Target, a tetratricopeptide repeat group 5 domain-containing protein from Bacillaceae: MDKKDYDQARRILLELLERKPDDPELNFFCGSVHDTLGLERDAVRFYEKALKNRIKGVLREKAFIQLGSSYRSIGLYEMAKRTLMQGLKEFPENGAMKAFLAMTLYNLNENRAAVSLLLDALLSSAGDKWINEYRRALKFYSENLDETW
Starting binder, a nanobody: QVQLQESGGGLVQAGGSLRLSCAASERLDDDYVVGWFRQGPGKEREFAAAIFDFLDSTYYADSVKGRFTISRDNDKNTVYLQMNSLKPDDTAVYYCAAGNIAGGGRLVGPEFYDYWGQGTQVTVSS

This is the structural model for those sequences.
Amino acid sequence: MDKKDYDQARRILLELLERKPDDPELNFFCGSVHDTLGLERDAVRFYEKALKNRIKGVLREKAFIQLGSSYRSIGLYEMAKRTLMQGLKEFPENGAMKAFLAMTLYNLNENRAAVSLLLDALLSSAGDKWINEYRRALKFYSENLDETW
Amino acid sequence: QVQLQESGGGLVQAGGSLRLSCAASERLDDDYVVGWFRQGPGKEREFAAAIFDFLDSTYYADSVKGRFTISRDNDKNTVYLQMNSLKPDDTAVYYCAAGNIAGGGRLVGPEFYDYWGQGTQVTVSS
């Protein structure tokens, strides 16, 4: 789908939202189209509305991730962190949320927390045999990142 | 243009409490963050706390976490900063500020905020 197809989708979604301004799924898709067009400053407001109006299921998981990513892209790192942390409270096994939160923590200069979170996410995923082989060591370092021996 | 007016400052003994109020001249849209900054004697203005409507989000500087609580009464266009367990180091002029998230950037930074109050003095005696 090229840029003018996304521009057309954007116009259609905005027209539909005039009739159903609080529809959570329409707001989510409108946010997604604005994101794809590089309009993150507009996208955040649509994703916020989708979550406020209780979008459910997989789309709710996506909304937390994509809102967090959009906040991060416009420099709202504190809001990105809060959004992704709330998403992880509801979906604690979502590795993508952990990854986006870790990048946000890096942007906030919380580097220890960022690396620790990525190691946790790596250890939680069904694994590469080499990750499983070193699981004990990796878990130890995730909790003791600055220690030397 | 939105005007912000702080009130509730004063002199208090260490360990005491104060509640600051920030009244806006008109209702701010859901897109605004309202925050409190403070400037102590000989120090630069620093972030203390902020509130945003989405997810009932509150943000605090590490130096005030657990002691300060920010809250909002939208019917009164007013944001409150409840300050408990005050220390002499909390002595400062406290400024209310409002900024639109569309501007982007760090909400802990003063450049995020477009509107500022005049400030209210808080003095904590030992």

Everything said here about structure and binding was computed; none of it was observed in an experiment. Residues are numbered sequentially along each chain shown. Each candidate was built on the incumbent, the best design so far, and its substitutions were carried forward only if it replaced that incumbent.

Tetratricopeptide repeats are helical motifs that often mediate contacts between proteins. The modelled site lay mostly on target helices, from R41 to L108, with G75 and L76 in a loop. It mixed charged residues (R41, R45, E48, K52, E78, R82) with nonpolar ones (L51, L67, L76, M79). All three binder loops reached it. In CDR1, D30 paired with target K52 and D31 with target R45. In CDR2, F52, F54, L55 and Y59 supplied most of the packing, while S57 hydrogen-bonded to target R82. In CDR3, the backbones of A102, G103 and G105 hydrogen-bonded to the target, R106 formed a salt bridge with E78, and I101, L107, V108 and F112 added nonpolar contacts.

## Candidate 1: F52L/F54I

Both substitutions fell in CDR2. F52 lay against target E48 and M79, and F54 against E48, L51 and L67. F52L/F54I was predicted to diminish affinity by a wide margin, and the starting design remained the incumbent. The model gave no reliable placement for the new side chains, so their contacts could not be read. Both substitutions removed an aromatic ring, which may have cost packing surface, but the two effects could not be separated.

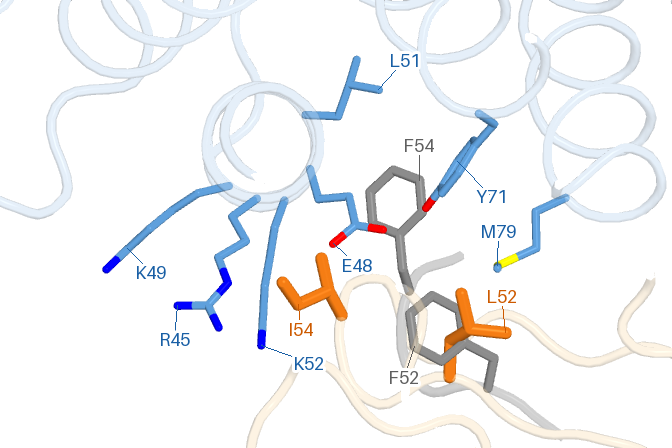
Close-up of F52L and F54I near target E48, L51, K52 and M79, with the old side chains gray, the new ones orange and the target's residues blue. Here and below, any dashes link polar atoms that lie close in one sampled model; some don't hold up in repeat predictions, and the text doesn't count them.

## Candidate 2: Y59L

Y59, in CDR2, packed on target E78, M79 and R82. With Y59L in place, the binder was expected to bind the target more readily, a plain gain, and this design became the incumbent. L59 kept only the contact with E78. Elsewhere, F54 gained packing on K52 and V108 lost its contact with E78. The contacts did not explain the improvement, since the smaller side chain touched less of the target.

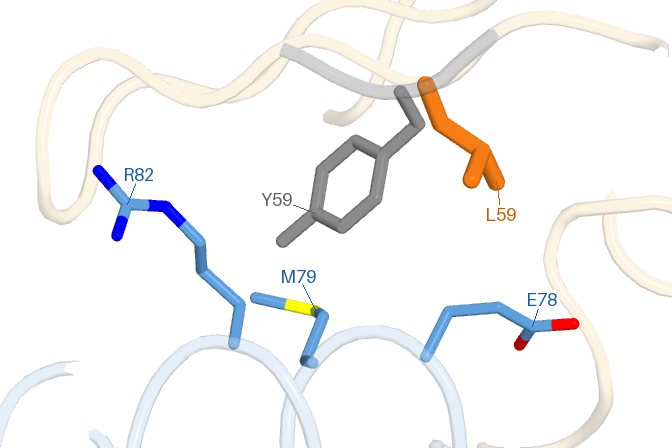
Close-up of Y59L with target E78, M79 and R82.

## Candidate 3: G105D

G105, in CDR3, formed a hydrogen bond between its backbone and that of target I74. Computed against the incumbent, G105D was strongly negative for binding, and the incumbent was kept. No dependable pose emerged. Glycine has no side chain, so aspartate may have brought unwelcome bulk and charge to a place where the backbones met closely.

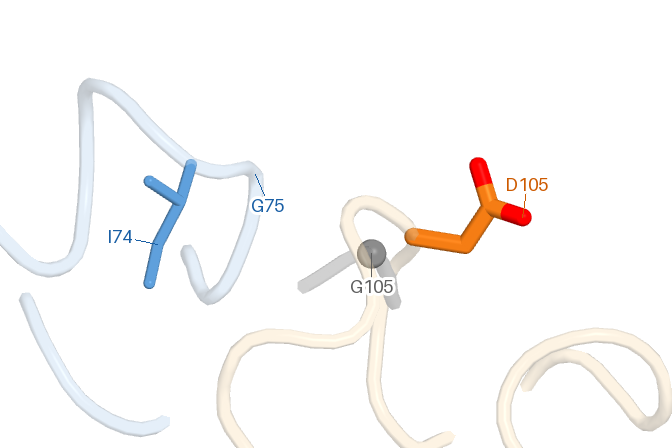
Close-up of G105D laid onto the earlier design's pose, with target I74 and G75.

## Candidate 4: L55N

L55, in CDR2, packed on target R82 and Q86, and its backbone hydrogen-bonded to R82. Introducing L55N gave much looser predicted binding, so the incumbent stood. The variant's contacts could not be assigned with confidence. Asparagine is polar, and the loss of leucine's nonpolar surface may have weakened the packing.

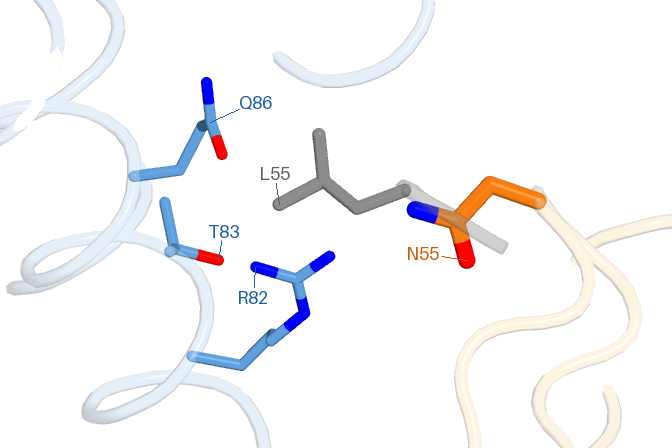
Close-up of L55N laid onto the earlier design's pose, with target R82, T83 and Q86.

## Candidate 5: D31Y/F54W/A102D/F112L

This candidate changed all three loops. D31 formed a salt bridge with target R45 but sat close to the like charge of E48. F54 packed on E48, L51, K52 and L67, A102 hydrogen-bonded to R41 through its backbone, and F112 packed on L76. The modelled consequence was that binding worsened greatly, and nothing was carried forward. The new interface was not resolved. Tryptophan is larger than phenylalanine and may not have fitted at position 54, though any of the four could have contributed.

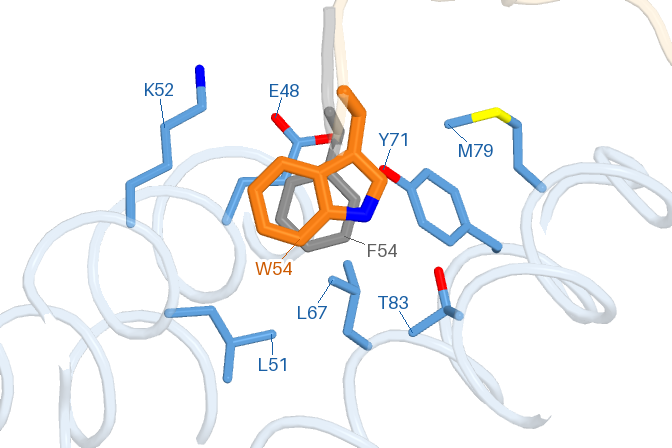
Close-up of F54W with target E48, L51, K52, L67 and M79.

## Candidate 6: D31Q/D53N/T58R/I101K

D31 again stood between target R45 and E48. D53 formed a salt bridge with K52, T58 had no steady contact with the target, and I101 packed on M79. D31Q/D53N/T58R/I101K was predicted to enhance affinity, a plain improvement, and all four substitutions entered the incumbent. Q31 still packed on R45 and now hydrogen-bonded to E48, while K101 formed a salt bridge with E48 and kept its contact with M79. N53 lost the pairing with K52, and R58 made no steady contact. More favorable charge around E48 is a plausible reason, but the joint result credits no single substitution.

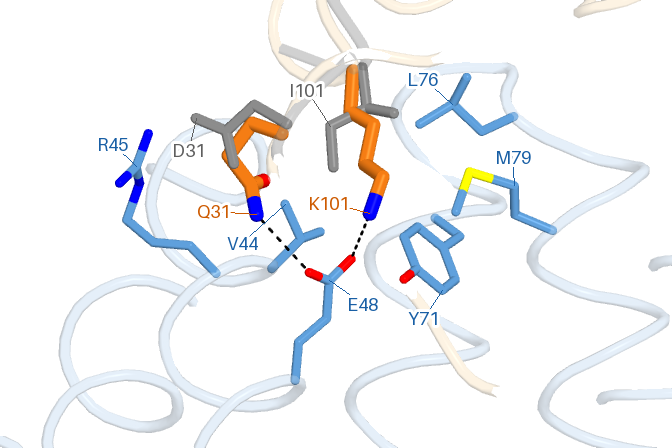
Close-up of D31Q and I101K with target R45, E48, L76 and M79.

## Candidate 7: D56G/A102L

D56, in CDR2, had no steady target contact, whereas the backbone of A102 hydrogen-bonded to target R41. Carrying D56G/A102L, the binder was expected to bind the target far less readily, and the incumbent was retained. The variant's placement was too uncertain to interpret. Leucine is bulkier than alanine and may have disturbed the close approach to R41, although D56G could also have played a part.

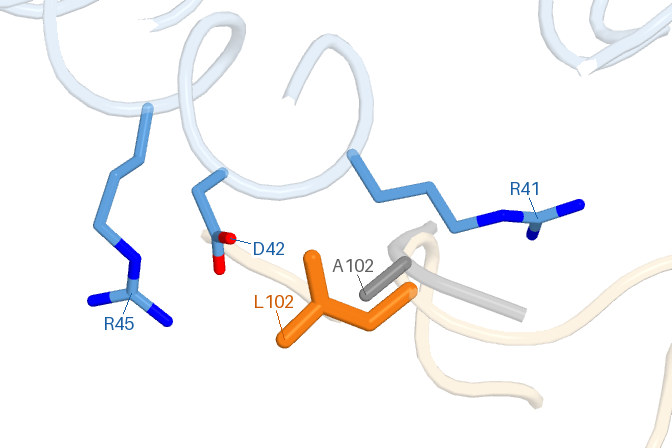
Close-up of A102L laid onto the earlier design's pose, with target R41, D42 and R45.

## Candidate 8: Q31K/L59Y/K101I/G105V

Q31 packed on target R45 and hydrogen-bonded to E48. L59 packed on E78, K101 formed a salt bridge with E48 and packed on M79, and G105 kept its backbone bond to I74. Computed against the incumbent, the combination was strongly negative for binding and was set aside. Its contacts remained undefined. Lysine at position 31 would have put a positive charge near R45, a possible source of repulsion, but the four effects were not separated.

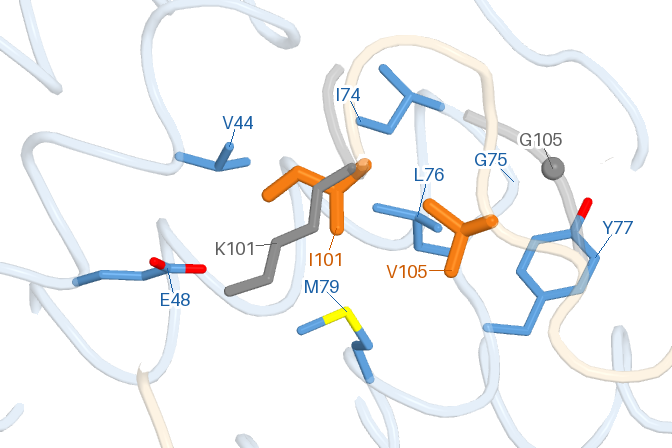
Close-up of K101I and G105V laid onto the earlier design's pose, with target E48, I74, L76 and M79.

## Candidate 9: S57I/L59R/L107N/V108H

S57 hydrogen-bonded to target R82 and packed on it, and L59 packed on E78. L107 packed on E78 and M79, with a backbone hydrogen bond to E78, and V108 made only slight contact with E78. Introducing the four substitutions gave much looser predicted binding, and the incumbent was unchanged. No trustworthy interface was returned. Isoleucine cannot replace the hydrogen bond of serine's side chain, which may have contributed, but the result belongs to the group.

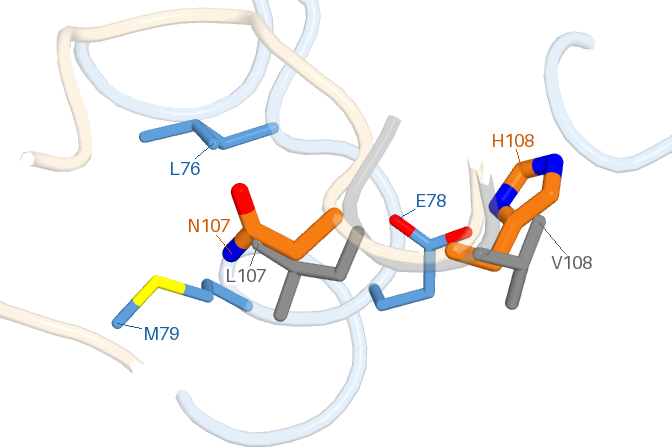
Close-up of L107N and V108H laid onto the earlier design's pose, with target L76, E78 and M79.

## Candidate 10: L59Y

This single substitution restored the starting residue at position 59, where L59 packed on target E78. The modelled consequence of L59Y was that binding worsened greatly, so leucine stayed in the incumbent. The pose was not reliable enough to show what tyrosine touched. The direction agreed with that of Y59L, but the contacts again offered no explanation for the preference.

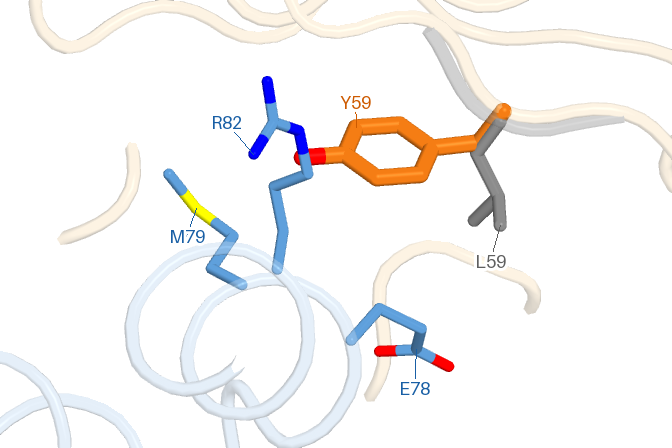
Close-up of L59Y laid onto the earlier design's pose, with target E78, M79 and R82.

## Candidate 11: F52Y/K101I

F52 packed on target M79, while K101 packed on M79 and formed a salt bridge with E48. F52Y/K101I was predicted to enhance affinity, a plain gain, and both substitutions entered the incumbent. Y52 packed on E48 and M79 and hydrogen-bonded to E48, while I101 packed on L76. Q31 lost its hydrogen bond to E48, L55 gained packing on T83, and L107 gained packing on L76. Tyrosine keeps the aromatic ring and adds a polar hydroxyl, which may have compensated for the lost salt bridge, though the two substitutions were tested only together.

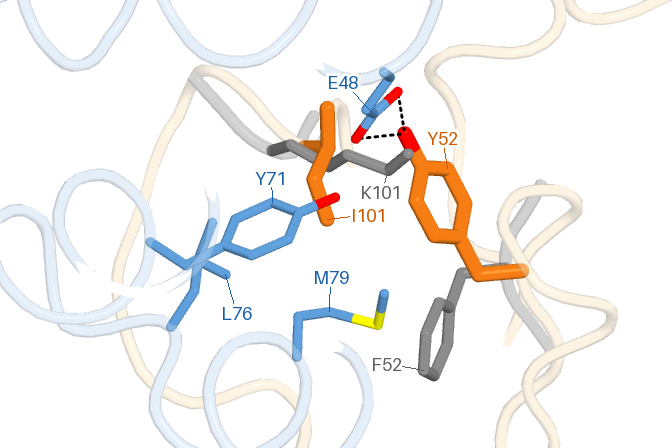
Close-up of F52Y and K101I with target E48, Y71, L76 and M79.

## Candidate 12: N53P/L55Y

N53 made only marginal contact with target K52. L55 packed on R82, T83 and Q86, and its backbone hydrogen-bonded to R82. With N53P/L55Y, the binder was expected to bind the target far less readily, and the incumbent was kept. The new contacts were left unresolved. Tyrosine's greater size may have been a poor fit at position 55, but proline's rigidity could equally have mattered.

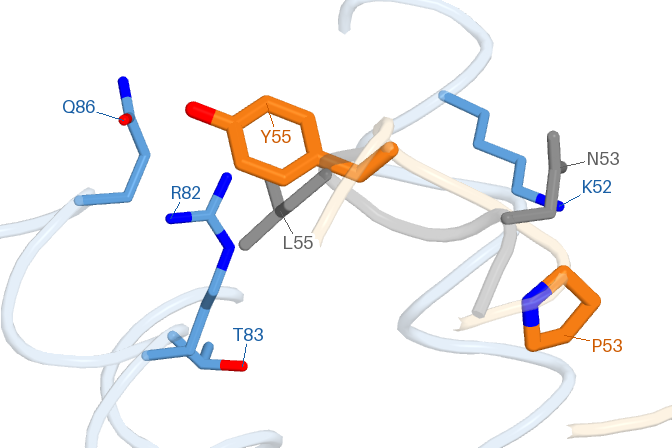
Close-up of N53P and L55Y laid onto the earlier design's pose, with target K52, R82, T83 and Q86.

## Candidate 13: L55D

Here L55 was changed alone, from the same packing on target R82, T83 and Q86. Computed against the incumbent, L55D was strongly negative for binding and was not adopted. The model did not settle on a clear pose. Aspartate carries a charge opposite to that of R82, yet this did not rescue the design; the loss of nonpolar packing may have outweighed it.

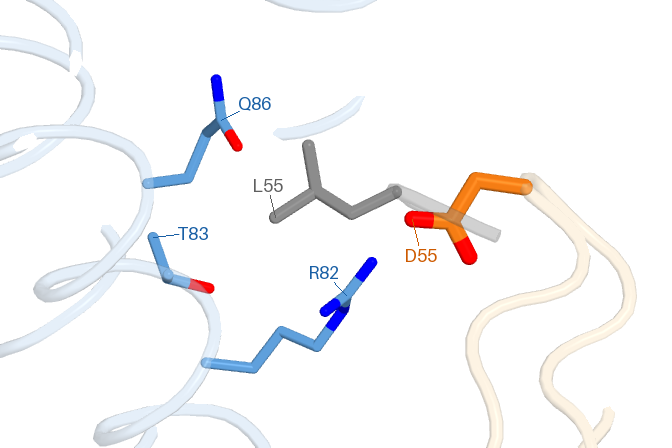
Close-up of L55D laid onto the earlier design's pose, with target R82, T83 and Q86.

## Candidate 14: Y52I/F54K/L55F/L59I

Four CDR2 residues changed together. Y52 packed on and hydrogen-bonded to target E48 and also packed on M79. F54 packed on E48, L51, K52 and L67, L55 on R82, T83 and Q86, and L59 on E78. Introducing the set gave much looser predicted binding, and the incumbent remained. The binder took a different pose: F55 packed on A9, I12, L13, L16 and F29, I52 on L16, and I59 on R19, while K54 made marginal contact with M1. Replacing aromatic F54 with charged lysine may have weakened the original site, but the shift cannot be assigned to one residue.

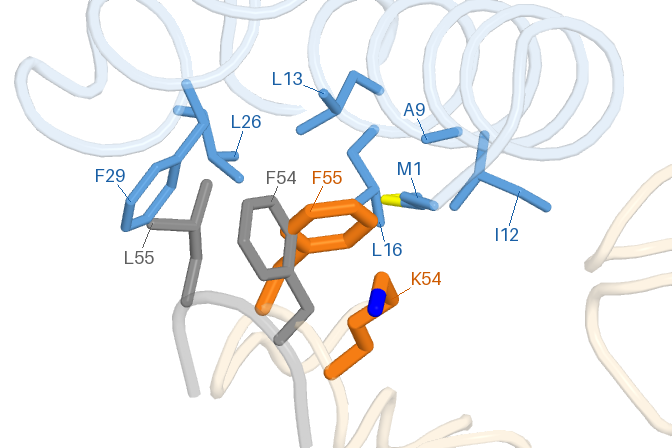
Close-up of F54K and L55F, with the old binder laid onto the new pose and target M1, I12, L13, L16 and F29 drawn.

## Candidate 15: F54Y

F54 packed on target E48, L51, K52 and L67. The modelled consequence of F54Y alone was that binding worsened greatly, so phenylalanine was retained. Y54 still packed on E48, L51 and L67 and added Y71, M79 and T83, but lost K52. Elsewhere, L55 lost T83 and L107 lost its packing on E78. The contacts did not fully account for so large a drop; the added hydroxyl may have been unfavorable in a largely nonpolar setting.

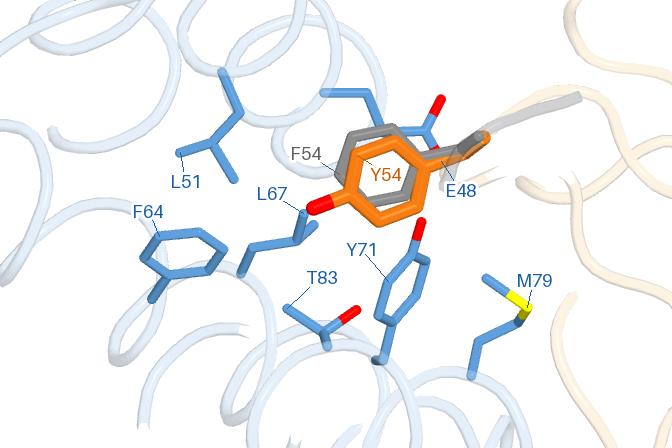
Close-up of F54Y with target E48, L51, L67, Y71, M79 and T83.

## Candidate 16: F54E/G104L

F54 held the same packing position, and G104, in CDR3, made slight contact with target R41, I74 and L76. F54E/G104L was predicted to diminish affinity by a wide margin, and the incumbent was unchanged. No usable contacts were obtained. Glutamate would have replaced an aromatic ring with a negative charge near E48, a likely penalty, but the contribution of G104L was not isolated.

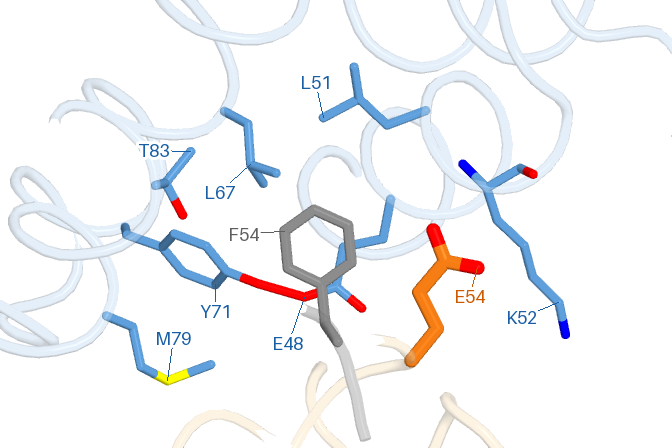
Close-up of F54E with target E48, L51, K52, L67 and M79.

## Candidate 17: L55I

L55 packed on target R82, T83 and Q86, with its backbone hydrogen-bonded to R82. With L55I, the binder was expected to bind the target far less readily, and leucine was kept. The variant's pose was too uncertain to compare contacts. The two side chains are equally nonpolar and have the same number of atoms, so the difference may lie in shape: isoleucine branches closer to the backbone.

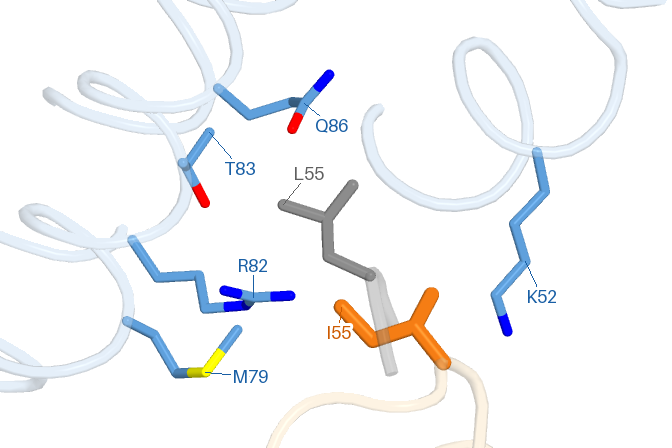
Close-up of L55I laid onto the earlier design's pose, with target M79, R82, T83 and Q86.

## Candidate 18: D30R/L59P/I101L/G105H

D30 formed a salt bridge with target K52, L59 packed on E78, I101 packed on L76, and G105 shared a backbone hydrogen bond with I74. Computed against the incumbent, the combination was strongly negative for binding and was not carried forward. Its interface could not be defined. Arginine at position 30 would have replaced an attraction to K52 with a repulsion, a plausible contributor among four inseparable changes.

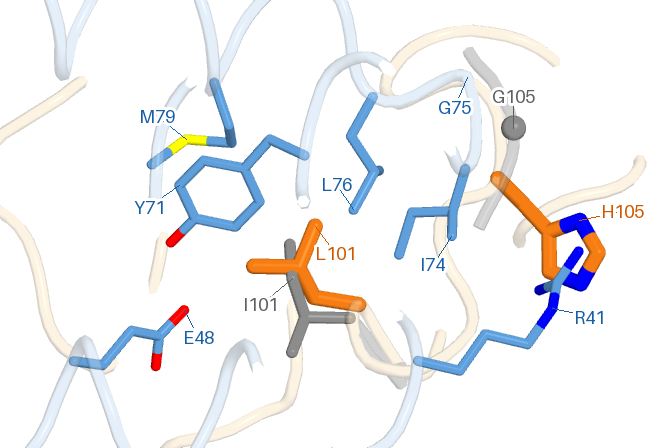
Close-up of I101L and G105H laid onto the earlier design's pose, with target I74, G75, L76 and M79.

## Final design and lessons

The best design overall was the incumbent set by F52Y/K101I. Relative to the start it carried D31Q/F52Y/D53N/T58R/Y59L, with isoleucine back at position 101. It was predicted to bind far better than the starting design, through an interface modelled with moderate confidence.

Final binder: QVQLQESGGGLVQAGGSLRLSCAASERLDDQYVVGWFRQGPGKEREFAAAIYNFLDSRLYADSVKGRFTISRDNDKNTVYLQMNSLKPDDTAVYYCAAGNIAGGGRLVGPEFYDYWGQGTQVTVSS

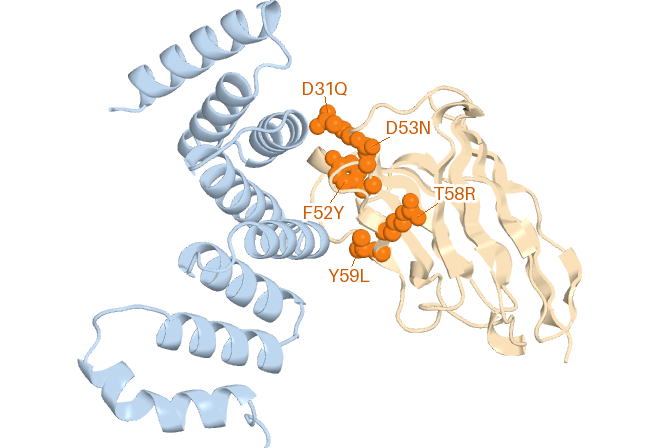
The whole final complex, with the target pale blue, the binder pale orange and the side chains that differ from the start shown as orange spheres.

The predictions favored a nonpolar CDR2 core with polar groups at its edges. Position 54 wanted phenylalanine: tyrosine failed alone, and isoleucine, tryptophan, lysine and glutamate failed in combinations. Position 55 wanted leucine, since asparagine, aspartate and isoleucine each failed alone. Position 59 favored leucine over tyrosine in both directions tested, for reasons the contacts did not reveal. At position 52, tyrosine suited the surface beside target E48 and M79, although its gain came together with K101I.

Around the core, the predictions favored keeping D30 opposite target K52, S57 beside R82 and R106 opposite E78; these roles rest on modelled contacts, not on isolated tests. Glutamine at position 31 was compatible with both R45 and E48, but its own contribution is unknown. Position 101 accepted lysine or isoleucine in different improved designs. In CDR3, G105 was best left without a side chain: aspartate failed alone, and valine and histidine failed in groups. A small residue at position 102 also appeared prudent, though its larger replacements were never tested alone. What to avoid, on these predictions, is polarity, charge or altered shape at positions 54 and 55, and added bulk where the CDR3 backbone meets the target.